The target is a colicin E3/pyocin S6 family cytotoxin from Actinomycetes, or possibly one domain of it.

Target sequence: MSPAHPARTPRPSPSYLDECQKLPWNGESRWVDPTGKFVLTYDARHGGEIEAFHRKTGRHHAVLDILTGEPTKPAVKGRSINV

Starting binder: VSENELLIALSLSELADYFRAANPEVRGVSKSDFSPEGRAQYEALVRRALLLKQAARRAARRQ

Folding the sequences together gives this model.
Amino acid sequence: MSPAHPARTPRPSPSYLDECQKLPWNGESRWVDPTGKFVLTYDARHGGEIEAFHRKTGRHHAVLDILTGEPTKPAVKGRSINV
Amino acid sequence: VSENELLIALSLSELADYFRAANPEVRGVSKSDFSPEGRAQYEALVRRALLLKQAARRAARRQ
Repeated sequence: MSPAHPARTPRPSPSYLDECQKLPWNGESRWVDPTGKFVLTYDARHGGEIEAFHRKTGRHHAVLDILTGEPTKPAVKGRSINV
Repeated sequence: VSENELLIALSLSELADYFRAANPEVRGVSKSDFSPEGRAQYEALVRRALLLKQAARRAARRQ
């Protein structure tokens, strides 16, 4: 059996994303947090992380814990997504 | 109201307060300041609540 590429961590169940509203599919999945203020993405690399971005501007807000949704890393300057 | 029903009804943001109420030593303590043992207990509570919420949503769809 040949290795294909680095392991990706599948989105776990249960997770904080279970409590978020999934947006219509348009490529990689996106969610809205319970307050409606943030768009979230799941990064399957590095053990799995949630990235939170301000819904109105797309600027990075924080990395969130996959289970609890609590902030674990602060905003990364210059990181953004298209909203 | 059973604990399971309460865990289904509480939001994730409310679970920290619920946990602190059950463990007075951590009242007023930030989640980031929990001991390793306290953190593990809190995360177990969160995982349990999420599983109960999933089961409840699944049951509701079967009605």

All structures and binding effects described here come from computation, and none has been measured.

The first mutant carries Tyr42Met, in the binder's third helix, and the result is a large predicted loss. Tyr42 only grazes the target's Thr68 and Glu70, yet with methionine there, the binder cannot be placed reliably. Such light contact hardly explains the loss, though the ring may also support the binder's own fold.

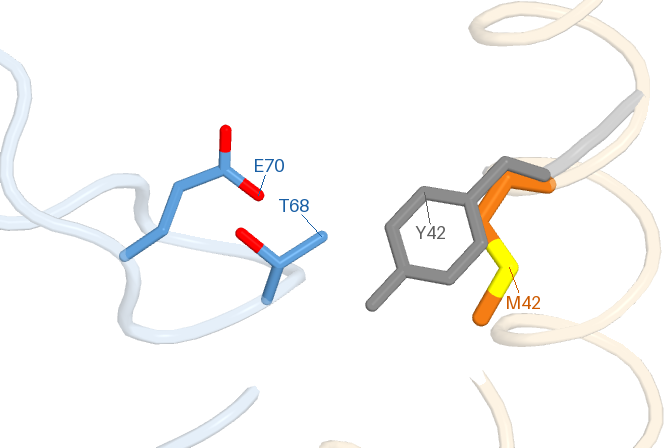
Tyr42Met overlaid on the parent's pose near Thr68 and Glu70, with the old side chain in gray, the new one in orange and target residues in blue. Throughout, dashed lines are the polar contacts of just the one model drawn; only those that persist from model to model count as bonds in the text.

With Leu50Pro, in the same helix, predicted affinity falls steeply. The parent's leucine rests against the target's Pro14, Ser15 and Glu19, whereas the mutant has no dependable binding position. Proline has a shorter reach and lacks the backbone NH that a helix needs, so it probably harms both packing and shape.

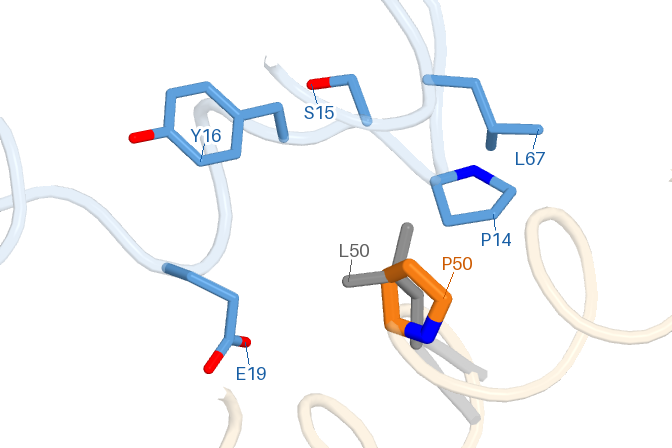
Leu50Pro overlaid on the parent's pose, with target residues Pro14, Ser15 and Glu19.

Leu50Val is also computed to be highly unfavorable, leaving the binder's placement uncertain. Valine is hydrophobic, but it is a carbon smaller than leucine and branches close to the backbone, which suits helices less well. Reaching the target's Pro14, Ser15 and Glu19 seems to take more than a greasy side chain.

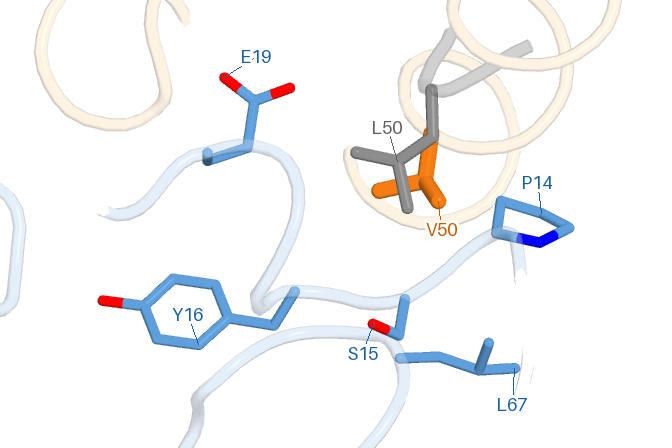
Leu50Val beside the target's Pro14, Ser15 and Glu19.

Ser30Pro, in a binder loop, and Ala49Ser, in the third helix, together bring a predicted gain. Neither position keeps up contact with the target before or after, so the interface offers no explanation. Proline might stiffen the loop, but the effects of the two mutations cannot be separated. Both are carried forward in the new parent.

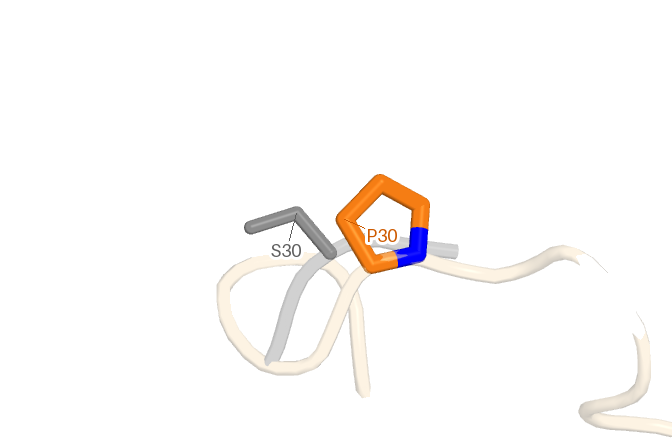
Ser30Pro, with no target residue near enough to show.

Combining the loop mutation Lys31Arg with Leu50Glu is predicted to diminish binding severely. In the parent, Lys31 lies against the target's Glu70 and forms a salt bridge with it, while Leu50 covers the patch around Pro14. No convincing complex emerges for the mutant. Arginine preserves the positive charge, whereas glutamate brings a negative one close to the target's Glu19, making it the likelier, though unproven, cause.

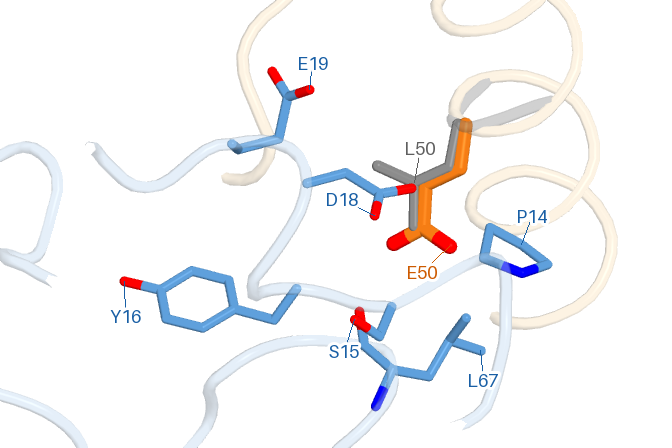
Leu50Glu overlaid on the parent's pose, near the target's Pro14, Asp18 and Glu19.

Arg57Gln, near the end of the third helix, gives a large predicted loss. Arg57 forms a salt bridge with the target's Glu19, which the shorter, neutral glutamine cannot do. The binder no longer docks convincingly, suggesting that this charge pair helps anchor it.

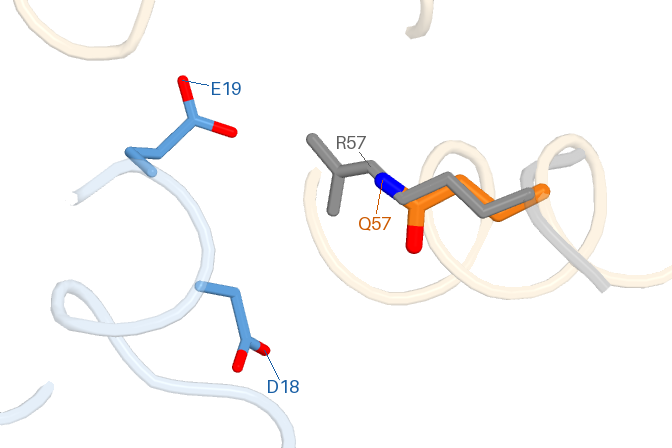
Arg57Gln next to the target's Asp18 and Glu19.

Predicted affinity drops sharply when Arg39Ser and Lys53Ile are made together in the third helix. Arg39 pairs with the target's Glu70 in the parent, and Lys53 leans on the target's Glu19. The mutant gives up positive charge beside both acidic residues, a plausible reason why its position on the target becomes unclear, although either mutation could dominate.

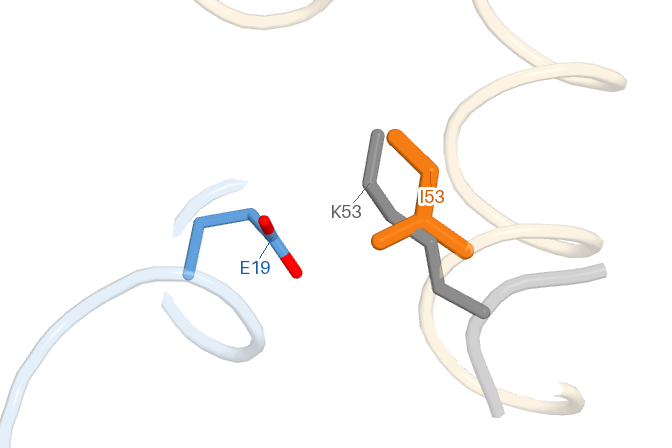
Lys53Ile overlaid on the parent's pose, beside the target's Glu19.

Leu50Tyr is computed to be very unfavorable. Leucine's fit against the target's Pro14, Ser15 and Glu19 gives way to a complex that cannot be modelled with confidence. Tyrosine's long, rigid side chain may simply be too much for the space. With smaller replacements also faring badly, the site appears selective for leucine's size and shape.

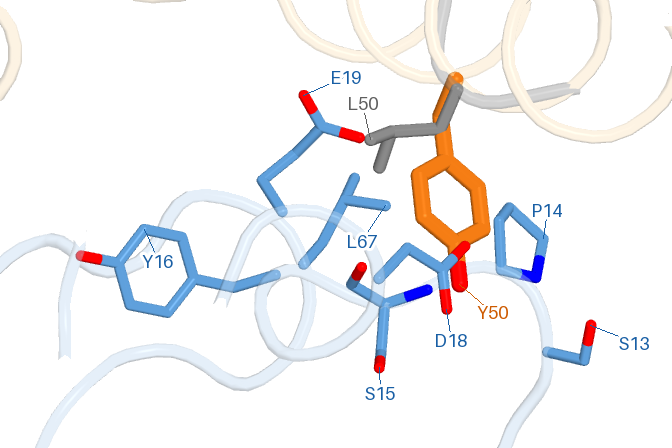
Leu50Tyr overlaid on the parent's pose, among target residues including Pro14, Tyr16 and Glu19.

The mutant with Glu43Asp and Arg47Met, a helical turn apart, shows a predicted loss. Asp43 still touches the target's Leu67 and escapes the close like-charge approach that Glu43 makes to the target's Asp65. Met47 keeps arginine's packing on the target's Pro14 and Leu67, and the binder's Gln54 now meets Pro14 too. These contacts do not account for the loss. Removing a positive charge near an acidic surface may matter, as may aspartate's poorer fit in helices.

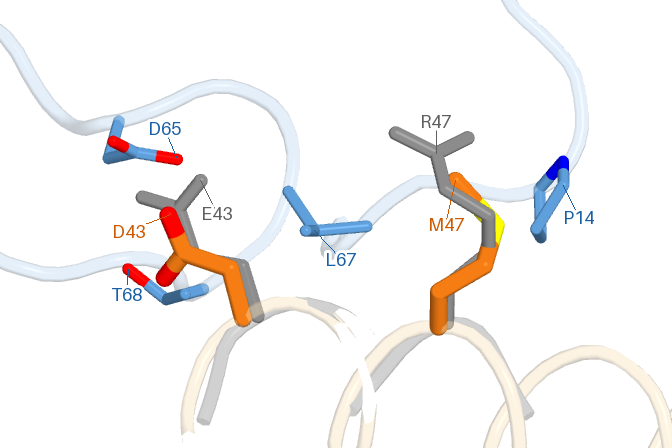
Glu43Asp and Arg47Met, with the target's Pro14, Asp65 and Leu67.

Tyr42Phe paired with Leu51Phe, both in the third helix, is predicted to diminish binding greatly. Phe42 settles against the target's Thr68, but it lacks tyrosine's hydroxyl and the faint contact with the target's Glu70. Phe51 fails to hold leucine's contact with the target's Pro14, and the binder's Gln54 loses its hydrogen bond to the target's Ser13. Either mutation could contribute.

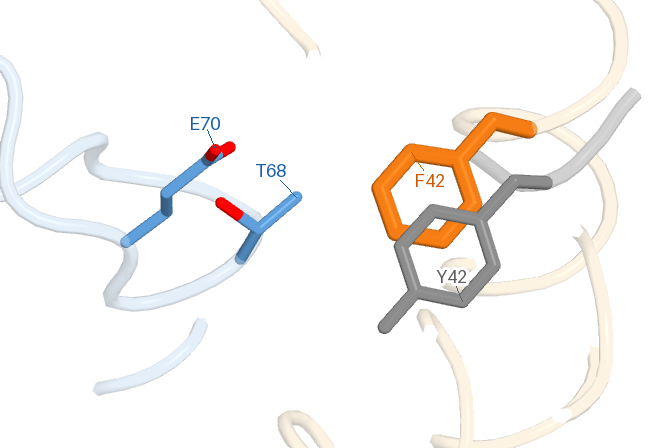
Tyr42Phe near the target's Thr68 and Glu70.

With Ser32Asn in the loop and Leu51Arg in the third helix, predicted affinity falls. Asn32 brushes the target's Glu70, where serine makes no lasting contact, and Arg51 still lies against the target's Pro14. The binder's Gln54 again loses its bond to the target's Ser13, hinting that a larger residue at 51 disturbs its neighbor, though Asn32 may play a part.

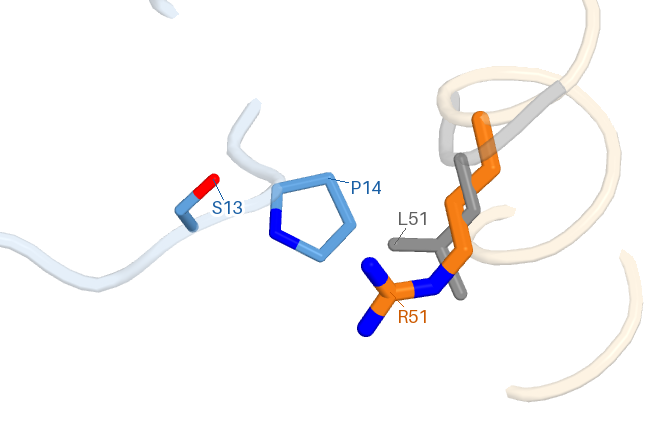
Leu51Arg beside the target's Ser13 and Pro14.

Gln54Glu and Arg57Lys, in the last stretch of the third helix, are computed to be unfavorable together. Lys57 retains the salt bridge to the target's Glu19 and adds a hydrogen bond to the backbone of the target's Asp18. Glu54, however, loses glutamine's hydrogen bonds to the target's Ser13 and Asp18. It is the likelier culprit, since an amide can donate a hydrogen bond to aspartate while a carboxylate repels it.

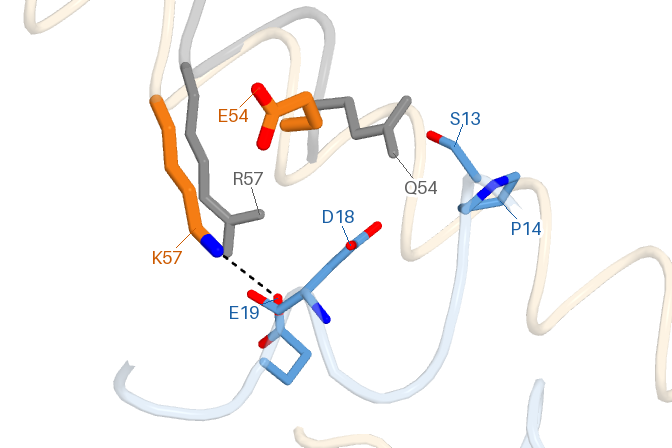
Gln54Glu and Arg57Lys facing the target's Ser13, Asp18 and Glu19.

Arg39Val produces a large predicted loss. Short, uncharged valine makes no consistent contact in place of arginine's salt bridge to the target's Glu70. The binder's Tyr42 picks up a hydrogen bond to Glu70, evidently without compensating. Like the earlier mutant containing Ser39, this points to a need for a long, positive side chain here.

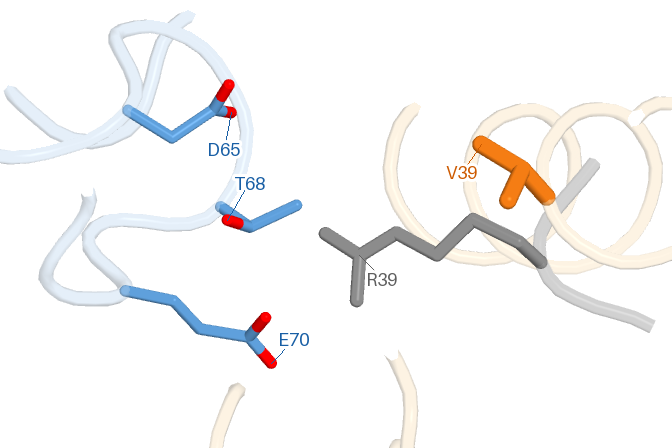
Arg39Val with the target's Asp65, Thr68 and Glu70.

Predicted affinity plunges with Arg57His, and the binder finds no well-defined position. Histidine is shorter than arginine and mostly uncharged at neutral pH, so it is a poor stand-in for the salt bridge to the target's Glu19. Of the replacements tried here, only lysine keeps both the charge and a recognizable complex.

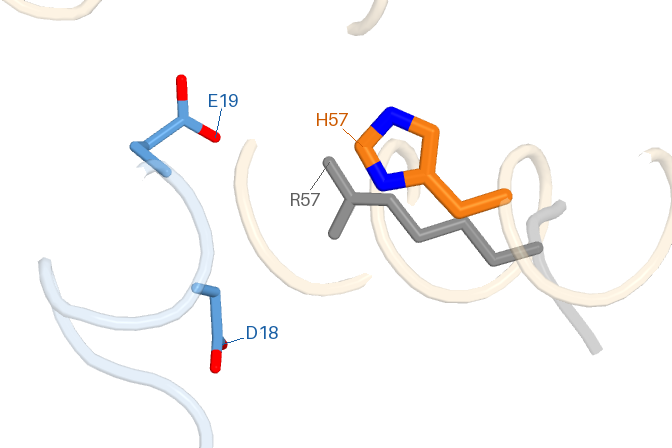
Arg57His next to the target's Asp18 and Glu19.

Leu51Phe on its own is predicted to diminish binding. The ring only skims the target's Pro14, where leucine sits snugly. The binder's Gln54 loses its hydrogen bond to the target's Asp18, although the binder's Arg57 gains one to that residue's backbone. The loss is milder than with Tyr42Phe included, which suggests that the hydroxyl of Tyr42 is useful too.

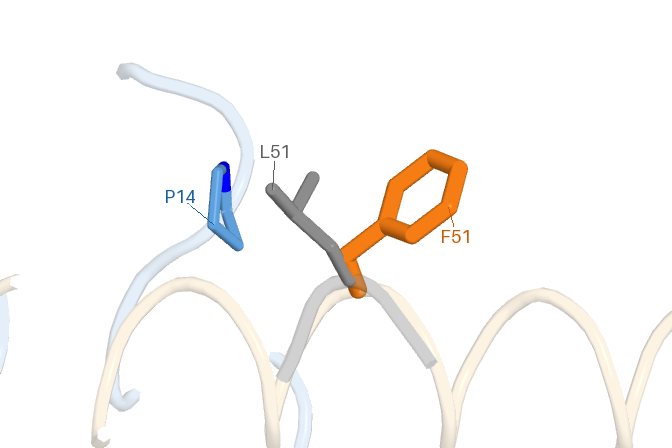
Leu51Phe beside the target's Pro14.

Lys31Tyr, in the binder's loop, is predicted to boost binding. Lysine engages only the target's Glu70, whereas tyrosine spreads across the target's Asp65, Thr68, Glu70 and Thr72. The salt bridges from the binder's Lys31 and Arg39 to Glu70 disappear, but Arg20 in its second helix forms one instead, and Arg39 pairs with Asp65. The binder's Tyr42 now packs against Thr68 and hydrogen bonds to Glu70. The ring probably helps by covering more of this target loop while neighbors satisfy its charges. This mutant becomes the parent.

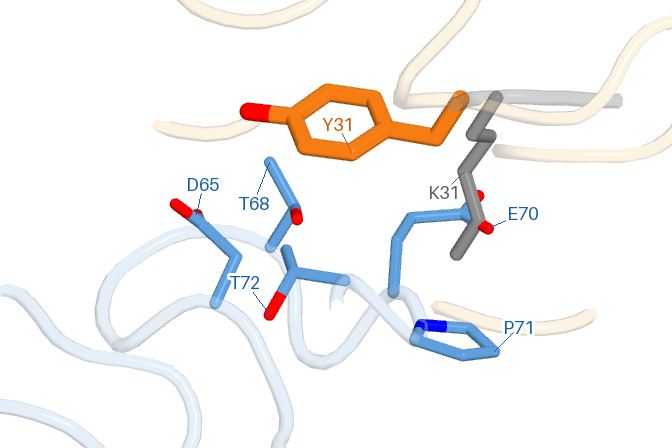
Lys31Tyr with the old binder overlaid on the new pose, near the target's Asp65, Thr68, Glu70 and Thr72.

Val46Gln, midway along the third helix, leads to a large predicted loss. Valine nestles against the target's Leu67 and Thr68, while the glutamine mutant has no trustworthy bound arrangement. A longer, polar side chain probably crowds this spot and buries an amide without suitable partners.

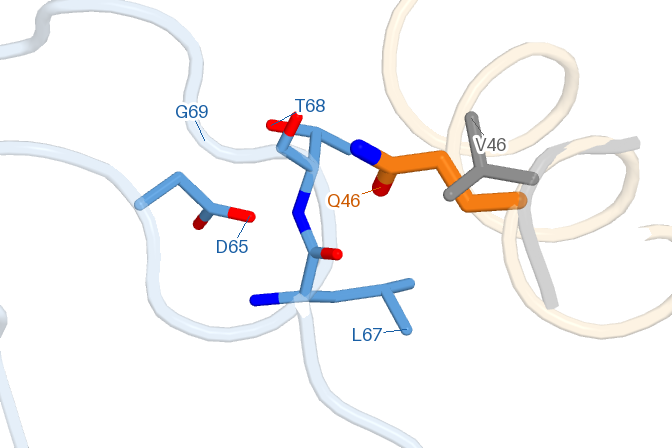
Val46Gln overlaid on the parent's pose, beside the target's Leu67 and Thr68.

The best design overall carries Ser30Pro, Lys31Tyr and Ala49Ser. Its interface is modelled with confidence, and its predicted gain over the starting binder is large.

Final binder: VSENELLIALSLSELADYFRAANPEVRGVPYSDFSPEGRAQYEALVRRSLLLKQAARRAARRQ

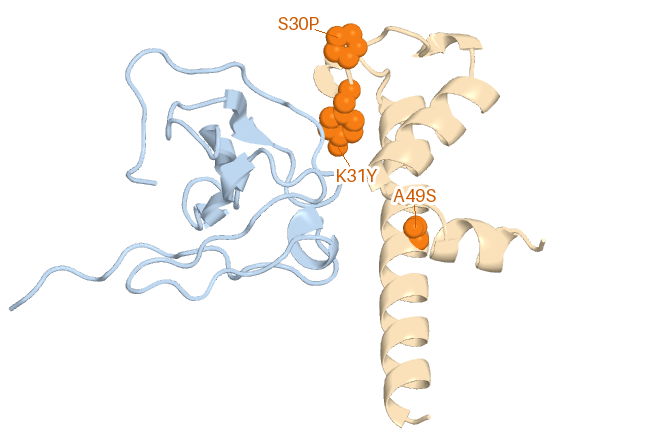
The final complex, with the target in pale blue, the binder in pale orange and side chains that differ from the start as orange spheres.

Against this target, the predictions favor a helix with a closely fitted hydrophobic center: the binder's Val46 on the target's Leu67 and Thr68, Leu50 on Pro14, Ser15 and Glu19, and Leu51 on Pro14. Around that center they favor long, positive side chains facing the target's acids, with the binder's Arg57 paired to Glu19, Arg39 to Asp65 and Arg20 to Glu70, though Arg20 itself is never varied. Gln54 appears best kept as a hydrogen bond donor to the target's Asp18, and tyrosines at binder positions 31 and 42 suit the target loop around Thr68 and Glu70.

The computed results argue against changing the size or shape of Leu50, enlarging Leu51, making Val46 longer and polar, replacing Tyr42, or removing the charge at 39 or 57. With less certainty, since those mutations come in pairs, they also discourage acidic residues at binder positions 50 and 54, close to the target's Asp18 and Glu19.